# Side-chain replacements in a minibinder against a DUF1919 protein

The site on this bacterial DUF1919 domain-containing protein poses a mixed chemical problem. Helices rich in arginine and lysine flank a loop that offers a proline ring and exposed backbone. A binder has to accommodate flexible, charged side chains while paying the cost of stripping water from polar groups.

Target sequence: MKNKNFTIISNNCWGGRVYQRYGLPYTSPTIGLLLFADEYIKFVSNMKYYLSLDLEFIPKTESRYYEYYTEKDKYYPIGVLGDIEIVFLHYKSEDEAREKWNRRKQRINWNNLIVKFNDQNRATEEHIRAFDSLPYKNKLCFVAHPVEGTESTIQFTEFQNEKFVKNDITSYKRYINIDKYLNEHRD

Starting binder, 64 residues: MSKEFEKALDKAKEEIAKEFSKEVGEDYLEILFNPDLFGKYKELNDKYFDLIDLIYDILKEKYK

In silico complex, binder last:
Amino acid sequence: MKNKNFTIISNNCWGGRVYQRYGLPYTSPTIGLLLFADEYIKFVSNMKYYLSLDLEFIPKTESRYYEYYTEKDKYYPIGVLGDIEIVFLHYKSEDEAREKWNRRKQRINWNNLIVKFNDQNRATEEHIRAFDSLPYKNKLCFVAHPVEGTESTIQFTEFQNEKFVKNDITSYKRYINIDKYLNEHRD
Amino acid sequence: MSKEFEKALDKAKEEIAKEFSKEVGEDYLEILFNPDLFGKYKELNDKYFDLIDLIYDILKEKYK
Repeated sequence: MKNKNFTIISNNCWGGRVYQRYGLPYTSPTIGLLLFADEYIKFVSNMKYYLSLDLEFIPKTESRYYEYYTEKDKYYPIGVLGDIEIVFLHYKSEDEAREKWNRRKQRINWNNLIVKFNDQNRATEEHIRAFDSLPYKNKLCFVAHPVEGTESTIQFTEFQNEKFVKNDITSYKRYINIDKYLNEHRD
Repeated sequence: MSKEFEKALDKAKEEIAKEFSKEVGEDYLEILFNPDLFGKYKELNDKYFDLIDLIYDILKEKYK
């Protein structure tokens, strides 16, 4: 791989999995975590602002997504950056999440961003269109159903009979040549 | 990133992989890059990347 110095901003664990696939260090804060669609669109619409805020944490009883946490049998730190929430899926504690977020966000290569979204986690067509309109050069949005008039969306046709893309962690390779994408668009 | 930084990071990745290979009794890099083995070795792979994650900042400071 010729281009190794990219930052993936990802709404779910997809970004971290890409780093792992290429044996690359995590040059992004969005590793092993999840943002619901409302939170993610706010985040990527004003990313430097949200990254300037201190990461704080709340109990699940204060979360807008309380029902999501009651359906789970595992603990997840619930991060807060101002008015957005982050689900720290693969973290054992608030201290681990805070330490890794603060350390990794300093590694962002703002000149080589890949911003990735999908139709999971309460995404609507309005969220997808808002994402598509953002001024990032390199956007990927994985969807089960076509969203007409968008440039960033890629339909995962294996999920065309589902409400959303059920798995983009491994399935994306059937729809995008990630090696070519990473090498052609970032220098 | 300087060439010295990149060389040092690559060397650290190799040394960590050697130690992990001793632990599993096989070539760890072959395990790491085999998608069929991801789930079986997820905990070990997470540790590998956590170590690289920590070493990254140490080397960045050293070779800044």

Every structure and outcome here reflects a prediction of the interface, not a laboratory measurement. Each candidate was made from, and compared with, the best design up to that point, called the working design.

## Candidate 1: L9P+F33L+Y56W

With L9P+F33L+Y56W, predicted affinity fell sharply. Binder Leu9 and Tyr56 had rested against target Pro25, and binder Phe33 against target Arg21 and Gly23. The candidate could not be placed reliably. Proline may have disrupted helix 1, but its effect was not isolated. The starting design was kept.

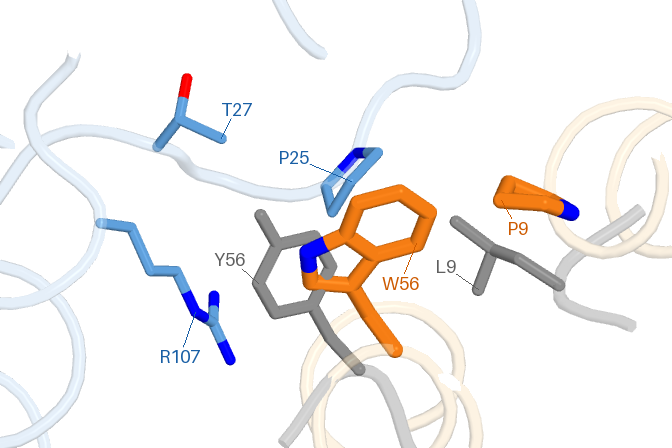
Y56W and L9P near target Pro25, Thr27 and Arg107, with old side chains gray, new ones orange and target residues blue. Here and below, any dashes link polar atoms that lie close in one sampled model; some don't hold up in repeat predictions, and the text doesn't count them.

## Candidate 2: F33E+F38K+L54Q

Relative to the working design, F33E+F38K+L54Q seemed to disfavor complex formation in the model, and was dropped. Binder Glu33 lost the phenylalanine's contacts, while Lys38 gave up target Arg17 and only grazed Arg21. Binder position 54 stayed peripheral. Lost aromatic packing was a plausible cause.

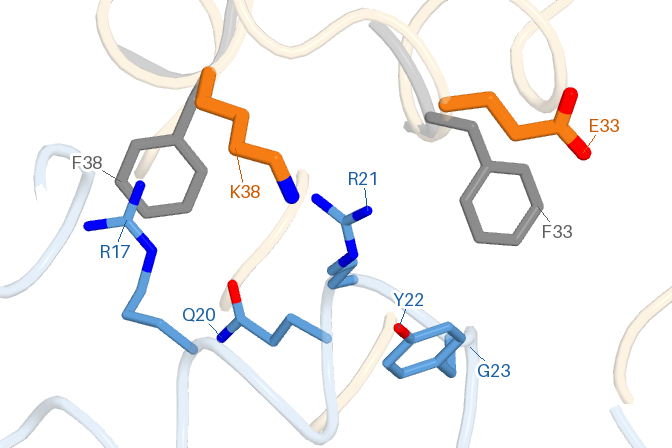
F33E and F38K with target Arg17, Arg21 and Gly23.

## Candidate 3: F33R

Here F33R raised predicted binding. From helix 2, binder Arg33 still lay against target Arg21, added a backbone hydrogen bond to it and formed a salt bridge with target Asp179. Binder Asp10 also paired with target Lys4. Arginine's flat, charged tip can stack against another arginine, which may explain why the nearby like charge was tolerated. F33R entered the working design.

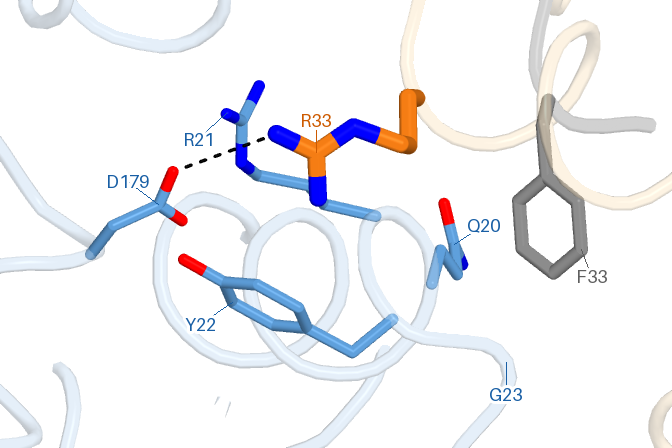
F33R with target Arg21, Gly23 and Asp179.

## Candidate 4: L32E

With L32E, expected affinity decreased greatly, so leucine stayed. Binder Leu32 had only brushed target Gln20, Arg21 and Gly23, and glutamate made similarly faint contact. The bridge from binder Asp10 to target Lys4 disappeared. These changes hardly explained so large a loss, though a carboxylate near backbone carbonyls may have been costly.

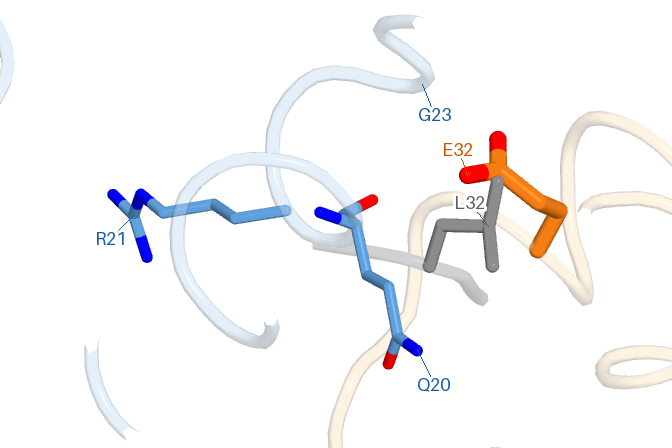
L32E beside target Gln20, Arg21 and Gly23.

## Candidate 5: R33E+F49H+Y56R

R33E+F49H+Y56R appeared to strongly disfavor the modelled complex and was discarded. No dependable arrangement emerged. Binder Phe49 had covered target Gln20, Gly23 and Tyr26, and histidine made that spot more polar. The other replacements reversed the charge facing target Asp179 and introduced a positive one where tyrosine had met target Arg107. Any could have contributed.

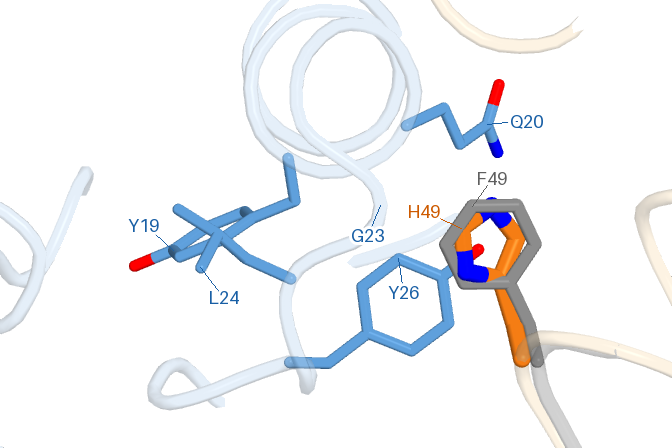
F49H, laid onto the earlier design's pose, with target Gln20, Gly23 and Tyr26.

## Candidate 6: L32I+R33N+D53H

Here L32I+R33N+D53H lowered predicted binding steeply and was not kept. Binder Asp53, in helix 3, had formed salt bridges with target Arg103, Arg104 and Arg107, which histidine cannot reproduce. Binder Arg33 was lost too, and with no trustworthy pose the causes could not be separated.

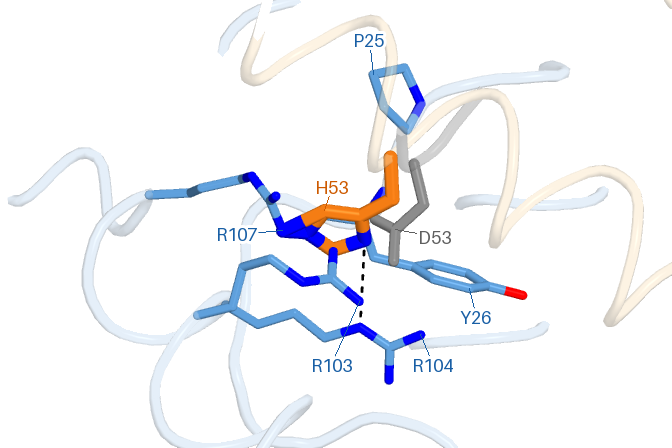
D53H with target Arg103, Arg104 and Arg107.

## Candidate 7: L32Y+R33D+P35W

With L32Y+R33D+P35W, computed affinity dropped far below that of the working design, which stood. Binder Tyr32 gained hydrogen bonds to the backbone of target Gln20 and Gly23. However, binder Asp33 and Trp35 found no lasting partners, whereas Pro35 had sat against target Thr170 and Lys173. The new bonds apparently could not compensate.

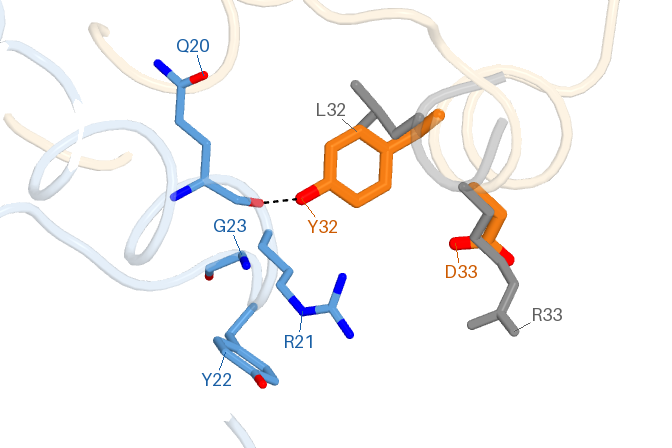
L32Y and R33D near target Gln20, Arg21 and Gly23, with the old binder laid onto the new pose.

## Candidate 8: L32Y+R33K+D53S

Relative to the working design, L32Y+R33K+D53S was predicted to disfavor association heavily, and was set aside. Binder Ser53 hydrogen-bonded to the backbone of target Tyr26 but lacked aspartate's salt bridges. Binder Tyr32 met target Gly23, while binder Lys33 scarcely reached target Arg21, suggesting that charge alone did not reproduce arginine's fit.

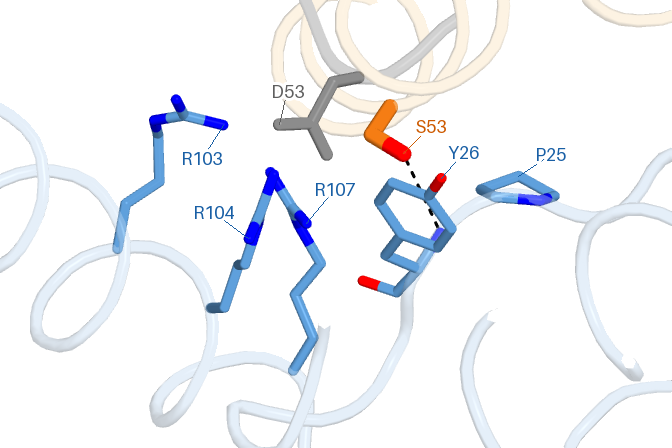
D53S with target Tyr26, Arg103, Arg104 and Arg107.

## Candidate 9: P35Y+F38L+Y56W

Here P35Y+F38L+Y56W raised modelled binding. Binder Tyr35 settled against target Arg17, Ile169 and Thr170. Binder Leu38 kept contact with target Arg17 and Gln20, as did binder Trp56 with target Pro25, Thr27 and Arg107. Binder Leu32 and Arg33 also gained backbone hydrogen bonds to target Arg17. A closer fit around that arginine may have helped, though no replacement could be credited alone. All three joined the working design.

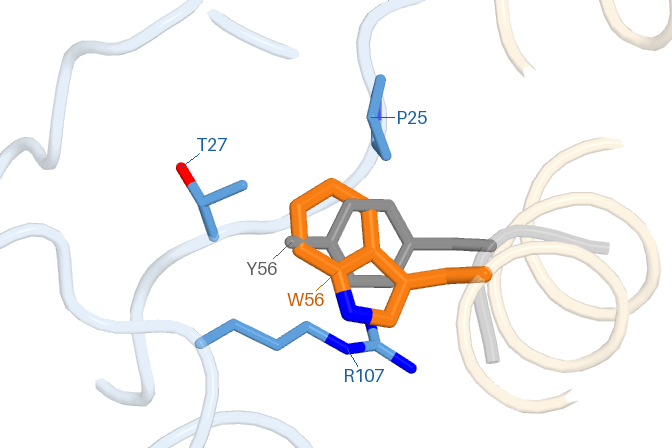
Y56W with target Pro25, Thr27 and Arg107.

## Candidate 10: E6V+L9R+D10R

With E6V+L9R+D10R, predicted affinity decreased sharply, and the replacements were dropped. Binder Arg9 hydrogen-bonded to the backbone of target Gly23, but the pose shifted and the backbone bonds to target Arg17 vanished. A much more positive helix 1 probably suited this basic surface poorly.

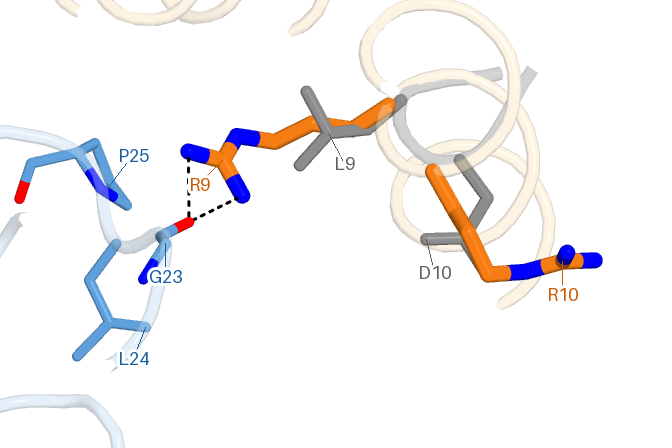
L9R and D10R near target Gly23, Leu24 and Pro25, with the old binder laid onto the new pose.

## Candidate 11: N45S+I52V+D53R

N45S+I52V+D53R seemed to strongly disfavor complex formation in the model and was not adopted. No reliable placement remained. Turning binder Asp53 positive opposite target Arg103, Arg104 and Arg107 was the likeliest problem, although trimming binder Ile52 beside target Pro25 may have added to it.

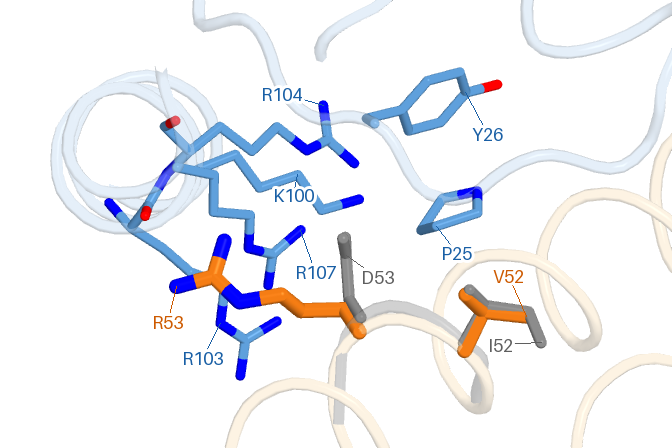
D53R and I52V, laid onto the earlier design's pose, with target Pro25, Arg103, Arg104 and Arg107.

## Candidate 12: E6Q+N45A+I52M

Here E6Q+N45A+I52M kept predicted binding about steady. Binder Met52 took over isoleucine's contact with target Pro25, and binder Glu6 and Asn45 had had little contact to lose. These positions appeared fairly tolerant, but the working design was unchanged.

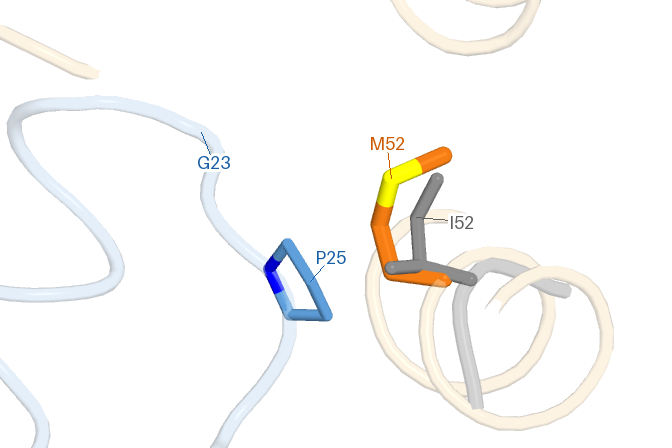
I52M beside target Gly23 and Pro25.

## Candidate 13: R33M+F49L+D57E

With R33M+F49L+D57E, expected affinity fell a long way, and none was retained. The model found no convincing pose. The binder had lost its arginine beside target Arg21 and its ring over target Gly23, and the acid facing target Arg103 and Arg107 had lengthened. Shape may have mattered as much as general chemical class.

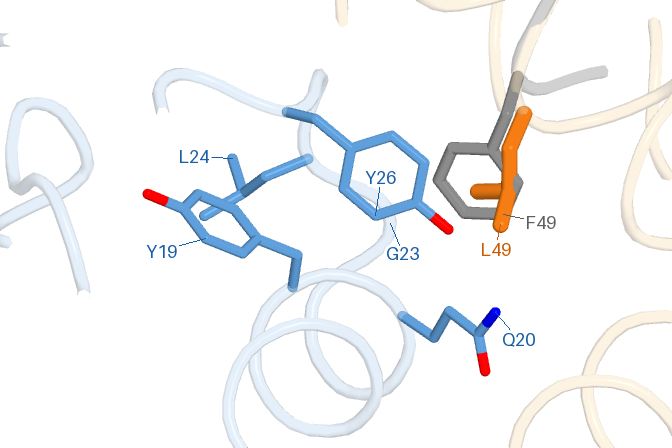
F49L with target Gln20, Gly23 and Tyr26.

## Candidate 14: L32F

Relative to the working design, L32F was predicted to disfavor the complex greatly, so leucine remained. Binder Phe32 leaned on target Arg21 and Gly23, but binder positions 32 and 33 both lost their backbone hydrogen bonds to target Arg17. The bulkier ring probably displaced this stretch of helix 2.

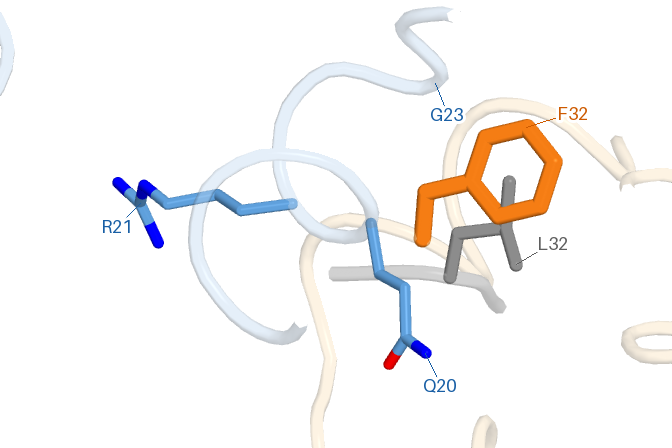
L32F with target Gln20, Arg21 and Gly23.

## Candidate 15: Y35S+I52T+W56Y

Here Y35S+I52T+W56Y left computed binding roughly level and was not carried forward. Binder Ser35 hydrogen-bonded to target Arg17, perhaps offsetting the missing ring, and binder Arg33 recovered its earlier bridge to target Asp179. Binder Thr52 and Tyr56 still covered target Pro25.

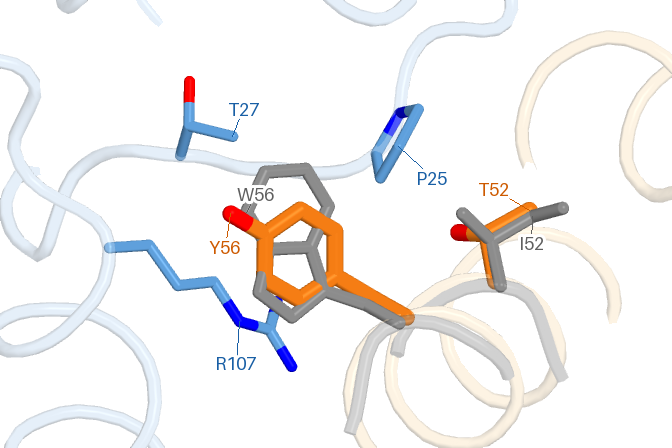
W56Y and I52T with target Pro25, Thr27 and Arg107.

## Candidate 16: Y35F+N45F+D50S

With Y35F+N45F+D50S, predicted affinity dropped steeply, and the working design stood. The binder's placement became uncertain. Removing the salt bridge from binder Asp50 to target Lys100 could have hurt, as could a bulky binder Phe45 near target Gln20. The loss of the hydroxyl at binder position 35 was not tested alone.

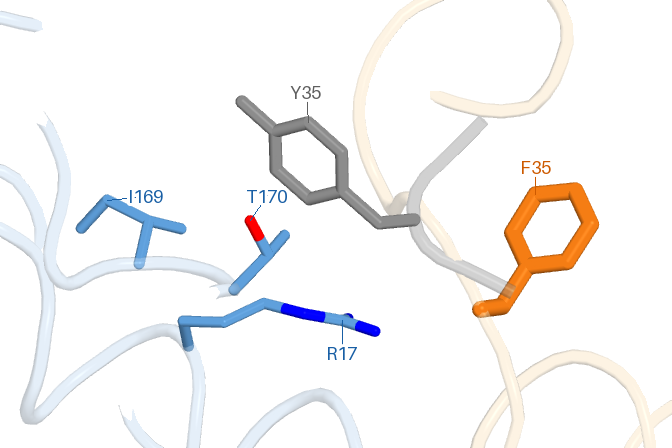
Y35F, laid onto the earlier design's pose, with target Arg17, Ile169 and Thr170.

## Candidate 17: L9A+K13V+Y35K

L9A+K13V+Y35K appeared to strongly disfavor the modelled complex and was discarded. Binder Val13 reached target Pro25, but binder Ala9 and Lys35 made no persistent contact. Target Arg17 also lost its links to binder Leu32, Arg33 and Leu38, possibly because the new lysine repelled it.

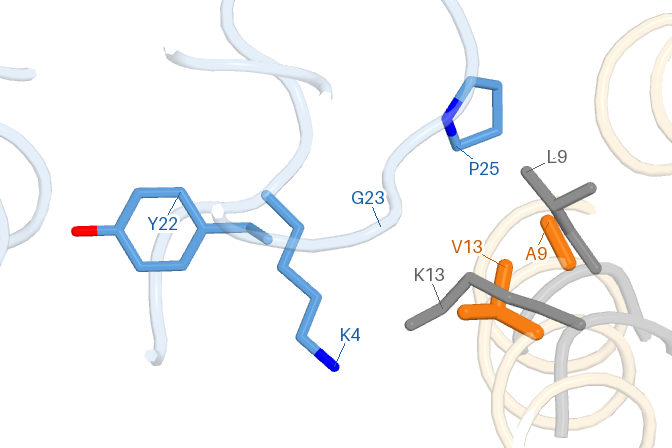
K13V and L9A with target Lys4, Tyr22, Gly23 and Pro25.

## What this target wants

The best design was candidate 9, carrying F33R+P35Y+F38L+Y56W. It was predicted to bind far better than the start, with a confidently modelled interface.

Final sequence: MSKEFEKALDKAKEEIAKEFSKEVGEDYLEILRNYDLLGKYKELNDKYFDLIDLIWDILKEKYK

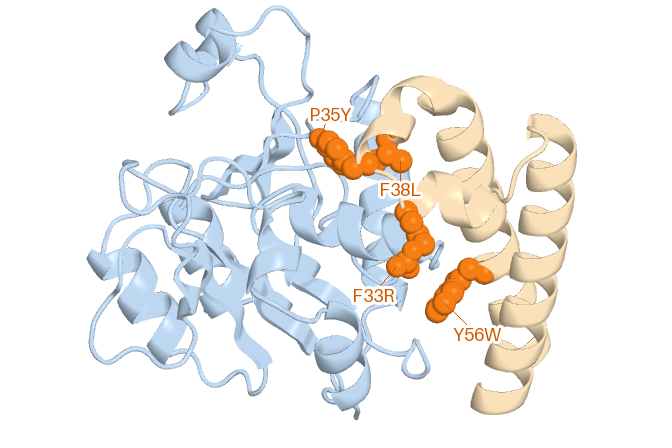
The whole final complex, with the target pale blue, the binder pale orange and side chains that differ from the start as orange spheres.

The predictions favored an acidic face on binder helix 3, with Asp50 opposite target Lys100, Asp53 among target Arg103, Arg104 and Arg107, and Asp57 alongside. Every candidate that altered these acids fared far worse, though always with other replacements present.

Over the target loop around Gly23 and Pro25, they favored binder Tyr48 and Phe49, an uncharged side chain at 52 (isoleucine, methionine or threonine) and tryptophan or tyrosine at 56. Around target Arg17 and Arg21, they favored binder Leu32 and Arg33, both supported by single replacements, plus tyrosine or serine at 35 and a hydrophobic residue at 38.

The predictions argued against an acid or an aromatic ring at binder position 32. Less directly, they discouraged proline or extra positive charge in helix 1, and basic residues at binder positions 35 and 53.